Mutating a minibinder against an anti-sigma factor antagonist

The target was an anti-sigma factor antagonist from Micromonosporaceae.

Target sequence: MRATITEHRPDVAVLHLRGELDADTSNELRVVLAELLERPVPRIVVDLTELKFCDSIGLSTFIISKEVIVARGGWLSFASADPFLTKLLRTVGLSRYFAIFPEVDDAIAAGQL

Starting binder: SEDEEVEEDLEEILELIAESGEGEDFRDAILEIVEEFRRRGLRRPLRRVIKENKKDLKELREDVREMGISPKRANRFIAELFYFSLVFVFLQQ

Predicted structure:
């Protein structure tokens, strides 16, 4: 699992995930999210284009991070979920909890206002 | 009745989870949280999470098996996912 950050204006971080997110790989995600959570008002798009798999440990990490982010006036959304991840998110009830967009640019545009 | 449908759907999910054995240690935790829904009168949220999981869990298991995940790990995955769904929906109430 690899996690990389791209900066986007205005003040949006795009978190690119690649590979598989599970109990064995979630620590890398937590480290990167902790870095983003040092921002006073985090604004994060999670780019799912190259993420193949995610389990409940990965989902819990995002839920916890979103609670902190929202408390600071920021936001966290997902973009580019494939059919498997879309079904997964719907199954667990997270498609109502997270904003999910077809593409990263859609998520950035929605977050502007 | 809708209550009987929920019980049948729950039993189908529990049978699916028990295939290959690895998801079975979630059974007691699952039943405990289901009873918490019932004690709190959360019948509609319980019915919804059970129906969504019954609809999708078998397909999700096949999806991860096509990714090369072993049958035992796939069963554990759907057991963990169903438990997660129940807990998350419960906490949103």
């Amino acid at each position: 699992m690899r996690a990389t950050i791209t900066e986007h204006r205005p003040d949006v971080a795009v978190l690119h995930l690649r590979g598989e997110l599970d109990a064995d790989t979630s620590n890398e995600l937590r480290v990167v999210l902790a870095e983003l959570l040092e921002r006073p008002v985090p604004r994060i798009v999670v780019d799912l284009t190259e993420l193949k798999f995610c389990d409940s440990i990965g989902l819990s990490t995002f839920i916890i991070s979103k609670e902190v982010i929202v408390a600071r006036g920021g936001w966290l959304s997902f973009a580019s979920a494939d059919p498997f991840l879309t079904k997964l998110l719907r199954t667990v009830g997270l498609s109502r909890y997270f904003a999910i967009f077809p593409e990263v640019d859609d998520a950035i545009a929605a977050g502007q206002l | 009745s809708e209550d009987e449908e929920v019980e049948e759907d729950l039993e189908e999910i529990l049978e699916l989870i028990a295939e290959s054995g690895e998801g079975e240690d979630f059974r007691d935790a699952i039943l405990e949280i289901v009873e918490e829904f019932r004690r709190r009168g959360l019948r509609r949220p319980l019915r919804r999470v059970i129906k969504e999981n019954k609809k999708d869990l078998k397909e999700l298991r096949e999806d991860v098996r096509e990714m090369g995940i072993s049958p035992k790990r796939a069963n554990r995955f759907i057991a963990e996912l169903f438990y997660f769904s129940l807990v998350f929906v419960f906490l949103q109430q």

All structures and binding effects described here were computed, not measured.

Trial 1 made L81F/F88Y in the starting design, the first baseline. On binder helix 4, L81 lay against target L88 and V92, and F88 against target I63, L94 and Y97. Predicted affinity decreased sharply, and no reliable complex emerged. These hydrophobic sites may have resisted extra bulk or a hydroxyl, but the mutations could not be judged separately.

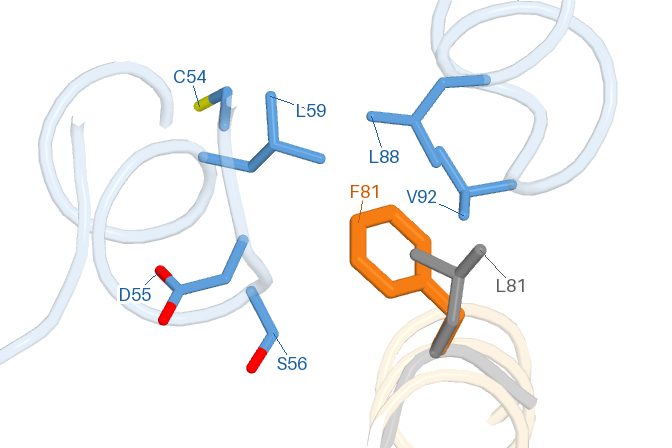
Binder L81F near target L59, L88 and V92, with the old side chain gray, the new one orange and target residues blue. Only one of the repeated predictions is pictured each time, with dashes for its possible hydrogen bonds; the description keeps to bonds found in a majority of the models.

Trial 2 tested N53V/E80A/Q92A. Binder N53 hydrogen-bonded to the backbone of target T91, E80 sat near the like-charged target D55, and Q92 touched target Y97. The set was predicted to diminish binding greatly and left the binder's placement uncertain. Lost contacts perhaps outweighed any relief of repulsion.

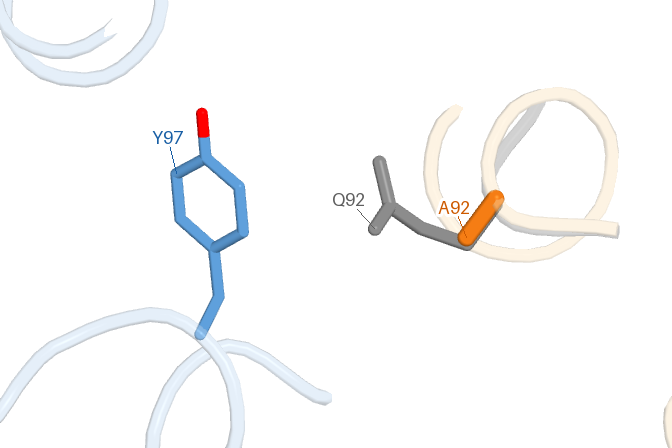
Binder Q92A beside target Y97, overlaid on the baseline pose.

In trial 3, L60R/L81R replaced two leucines that both touched target L88. L60, on binder helix 3, also met target F84, K87 and T91, while L81 reached target V92. Predicted affinity fell steeply, with no dependable binding mode, probably because charges are costly to bury on a largely nonpolar surface.

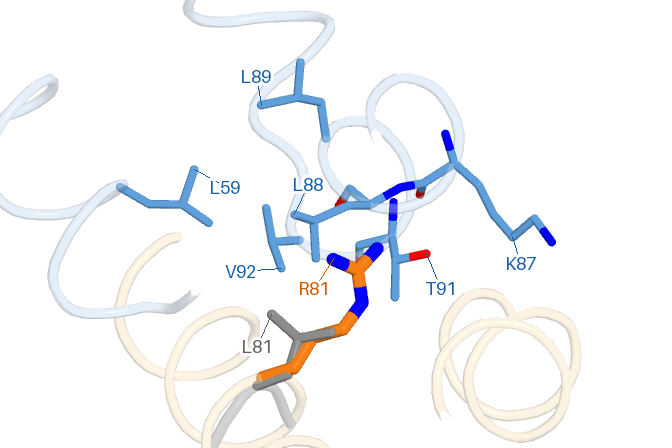
Binder L81R overlaid on the baseline pose, near target L59, L88 and V92.

Trial 4 made L60N alone, changing the leucine nestled among target F84, K87, L88 and T91. A large decrease in predicted affinity followed. N60 hydrogen-bonded to target T91, and binder S85 gained a bond to that residue's backbone, but these apparently could not replace the leucine's packing.

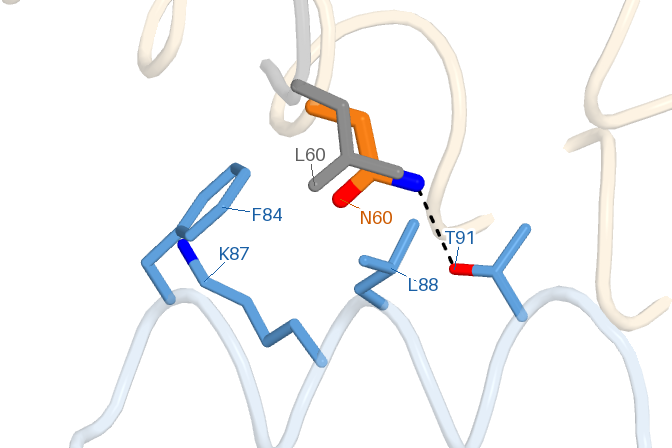
Binder L60N among target F84, K87, L88 and T91.

Trial 5 combined F77L/S85T/Q92N along helix 4, where F77 rested on target F53 and D55, S85 on target V92, and Q92 on target Y97. This was predicted to diminish binding severely. The complex was too uncertain to read contacts from, although losing the ring at 77 was one plausible cause.

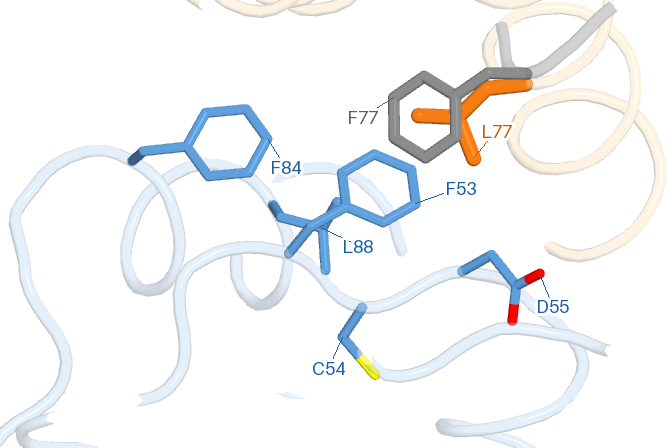
Binder F77L with target F53, C54 and D55.

Trial 6 reversed a charge on helix 3 with E52R, at a glutamate that formed a salt bridge with target R90. Predicted affinity increased, and the variant became the baseline. R52 lay along target R90 and T91 and hydrogen-bonded to their backbone. That close fit seemed to be worth more than the salt bridge, despite the neighboring positive charges.

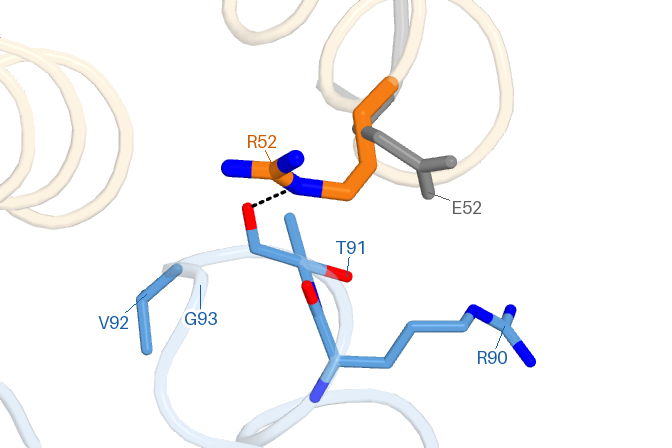
Binder E52R beside target R90 and T91.

Trial 7 repeated L60N with R52 present, again replacing the leucine that contacted target F84, K87, L88 and T91. Predicted affinity dropped far below the baseline. The same hydrogen bonds to target T91 appeared, and binder R52 no longer packed against target R90. Once more, a polar group looked a poor substitute for hydrophobic contact.

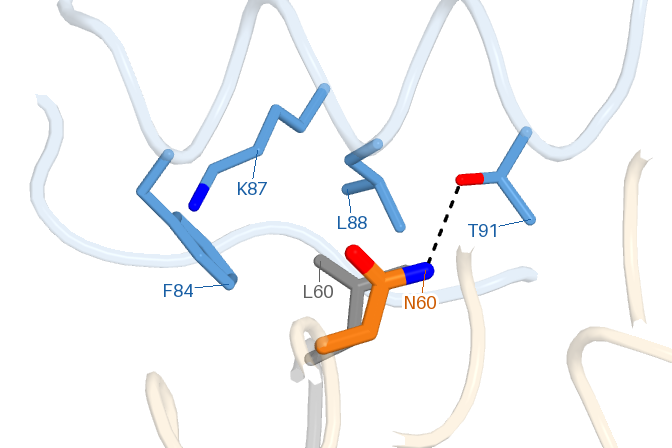
Binder L60N with target F84, K87, L88 and T91.

Trial 8 introduced D56E/I69V. Binder D56 touched target K87 and T91, hydrogen-bonded to the latter and paired with target R90; I69, in a binder loop, touched target F53. The pair was predicted to diminish binding. E56 kept the salt bridge and T91 packing but lost the hydrogen bond and K87 contact, while V69 made no lasting contact. Side-chain length may have mattered at either site.

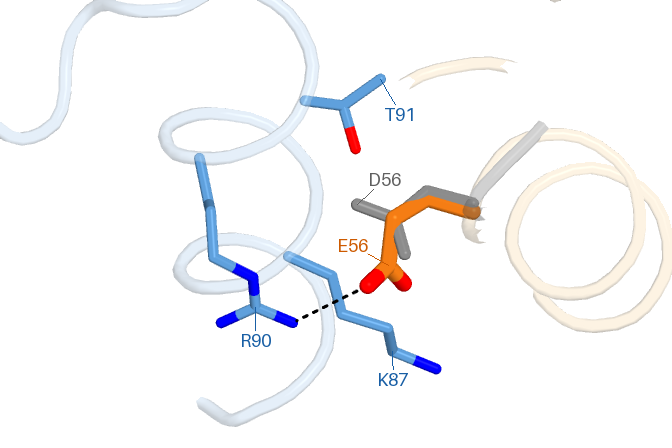
Binder D56E near target K87, R90 and T91.

Trial 9 made F84H/F88L/Q92K. The binder's F84 covered target S56, L59, S60, I63 and V92, its F88 met target I63, G93, L94 and Y97, and its Q92 grazed Y97. Predicted affinity decreased greatly, and the binder could not be placed reliably. This mostly hydrophobic patch probably suited phenylalanines better than smaller or more polar replacements.

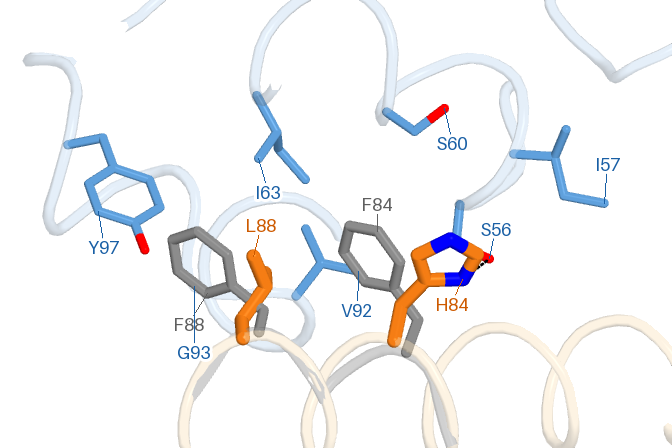
Binder F84H/F88L with target S56, S60, I63, V92 and Y97.

In trial 10, R52Q replaced the arginine bonded to the backbone of target R90 and T91. Predicted affinity was essentially unchanged, so R52 stayed. Q52 kept the packing without those hydrogen bonds, suggesting that the earlier gain owed more to packing, or to removing the glutamate, than to the bonds.

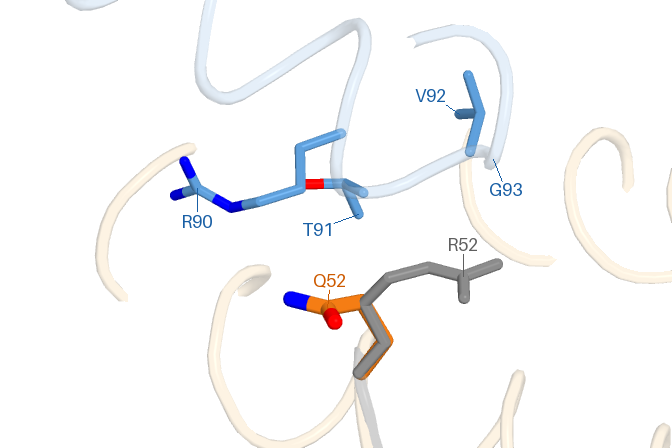
Binder R52Q beside target R90 and T91.

Trial 11 tested S85D, at the helix 4 serine resting on target V92. This single mutation was predicted to diminish binding drastically and yielded no trustworthy pose. A carboxylate pressed against valine would likely shed water without finding a polar partner.

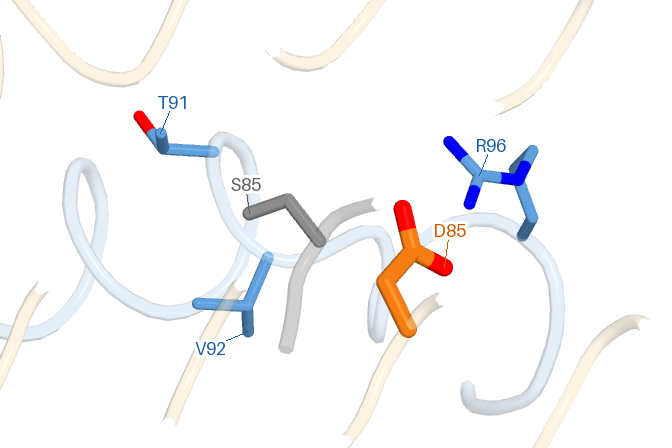
Binder S85D near target T91, V92 and R96.

Trial 12 made R47K, at a helix 3 position with no persistent target contact. Predicted affinity held about level, and the mutation was not kept. The lysine did not engage the target either, which presumably explained the indifference.

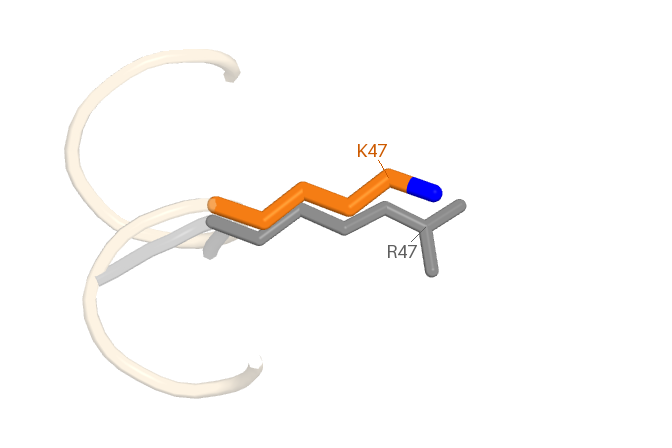
Binder R47K, with no target residue near enough to draw.

Trial 13 introduced D63Y on helix 3, where the aspartate leaned on target F84 and formed a salt bridge with target K87. Predicted affinity decreased sharply. Y63 still touched target F84, as binder F77 now did, and binder D56 picked up a bridge to K87. These apparently did not make up for the charge pair lost at 63 or the added bulk.

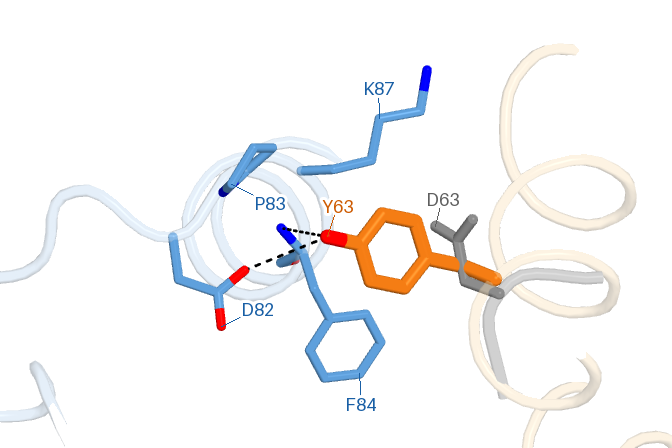
Binder D63Y beside target F84 and K87.

Trial 14 combined V64L/F77N/F84Y. Binder V64 touched target F53 and F84, and F77 touched target F53, D55 and L88, while the binder's F84 occupied the patch around target L59, I63 and V92. Together they were predicted to diminish binding heavily, with no well-defined complex. Added polarity at either aromatic site, or crowding at 64, could have been responsible.

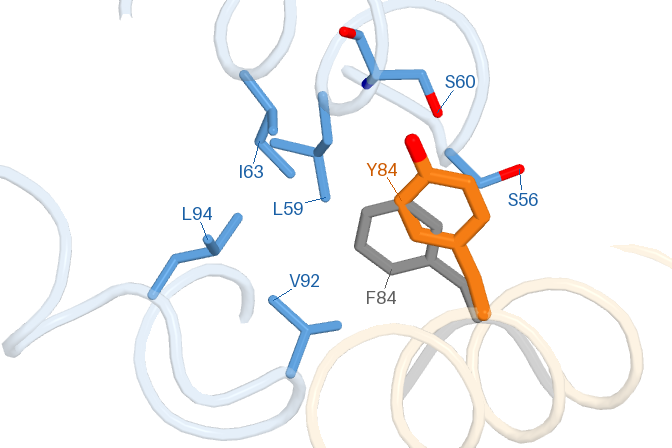
Binder F84Y overlaid on the baseline pose, among target S56, L59, I63 and V92.

Trial 15 paired D9N/F77W. D9, on helix 1, had no stable target contact, whereas F77 lay on target F53, D55 and L88. The pair was predicted to boost binding, and both mutations entered the baseline. W77 retained those contacts, reached target F84 and hydrogen-bonded to the backbone of target C54. The indole's breadth and NH offered a likely explanation, though a contribution from D9N could not be excluded.

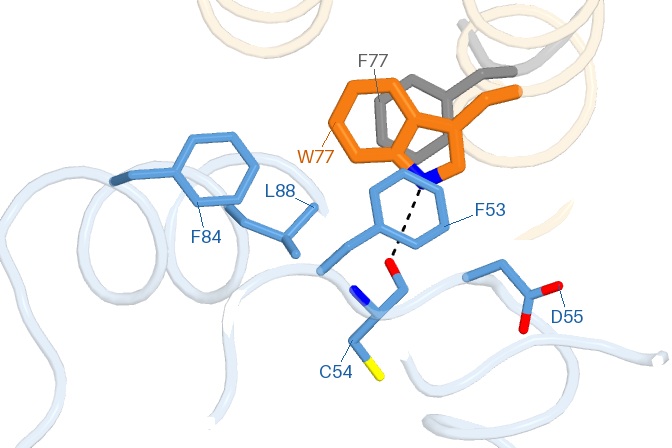
Binder F77W with target F53, C54, D55, F84 and L88.

Trial 16 tested E59Y/S85L/F88M. Binder E59 formed a salt bridge with target K87, S85 touched target V92, and F88 sat against target I63, G93, L94 and Y97. Predicted affinity fell a long way, and the docking was uncertain. The missing charge, the bulk at 85 and the lost ring were all possible causes.

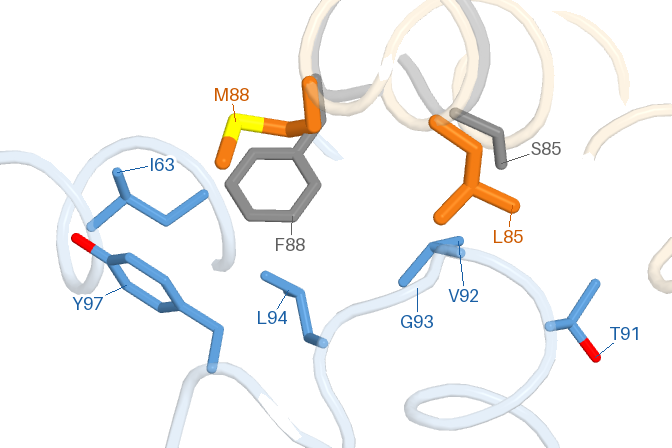
Binder S85L/F88M overlaid on the baseline pose, near target I63, V92, L94 and Y97.

Trial 17 made N53H/F84Y/S85I. Binder N53 only brushed target T91, binder F84 contacted target S56, L59, I63, V92 and L94, and S85 also met target V92. The outcome was a large decrease in predicted affinity, without a credible pose. Enlarging adjacent helix 4 residues may have crowded the target around V92.

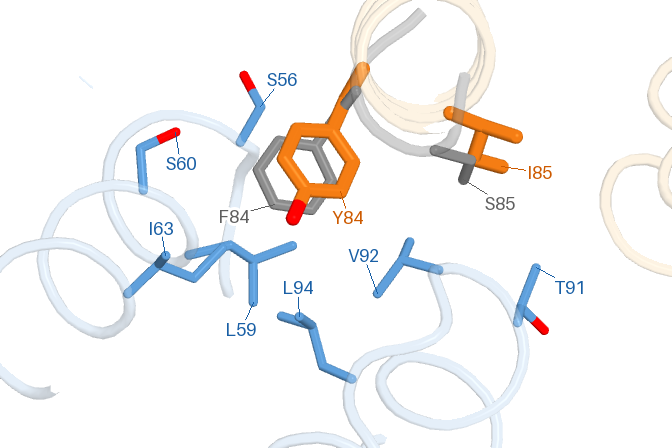
Binder F84Y/S85I with target L59, I63, T91 and V92.

Trial 18 introduced I69M/W77Y/V87T. Binder I69 touched target F53; W77 contacted target F53, D55, F84 and L88 and bonded to the C54 backbone; V87, on helix 4, had no regular target partner. Predicted affinity increased, and all three were kept. M69 and Y77 both lay on target F53, and Y77 preserved the D55 contact and C54 bond, while T87 stayed unengaged. Binder E59 and Q92 gained packing on target K87 and Y97, respectively, but binder R73 lost a salt bridge to target D22, and L81 lost target V92. These mixed changes did not clearly explain the gain.

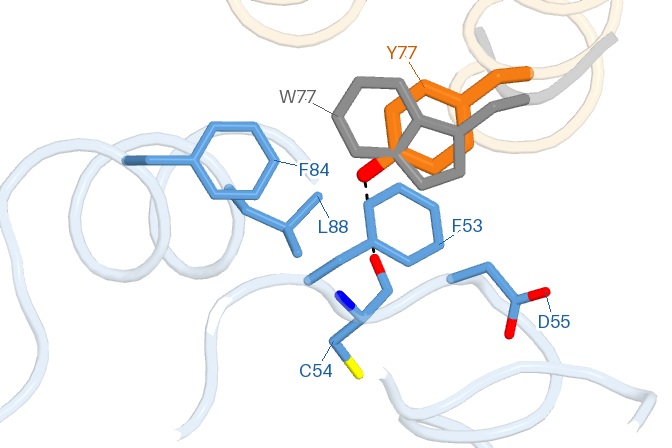
Binder W77Y near target F53, C54 and D55.

The best design overall carried D9N/E52R/I69M/F77Y/V87T, and its predicted affinity was far above that of the start, with a confidently modelled interface.

Final binder: SEDEEVEENLEEILELIAESGEGEDFRDAILEIVEEFRRRGLRRPLRRVIKRNKKDLKELREDVREMGMSPKRANRYIAELFYFSLTFVFLQQ

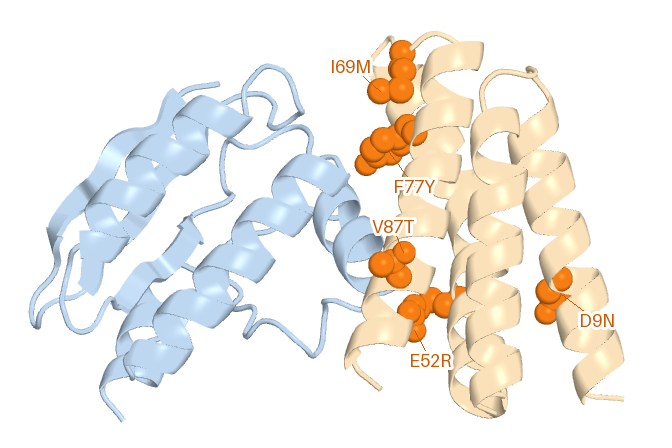
The whole final complex, with the target pale blue, the binder pale orange and side chains that differ from the start as orange spheres.

For this target, the predictions favored a hydrophobic core on binder helices 3 and 4. Leucines at 60 and 81 met target L88, V64 and M67 covered target F84, and phenylalanines at binder 84 and 88 spanned the patch around target I63 and L94. Only L60 among these was tested alone. Beside target F53, the preferred designs had methionine at 69 and, at 77, an aromatic side chain able to hydrogen-bond to the target C54 backbone.

Around that core, the predictions favored arginine or glutamine at binder 52 along target R90 and T91, aspartate at 56 facing target R90, and acids at 59 and 63 facing target K87. The clearest things to avoid were a polar replacement for L60, an acid in place of S85, and tyrosine in place of D63. Enlarging binder 85 or altering 81, 84 or 88 also looked unfavorable, although that evidence came mostly from combined mutations.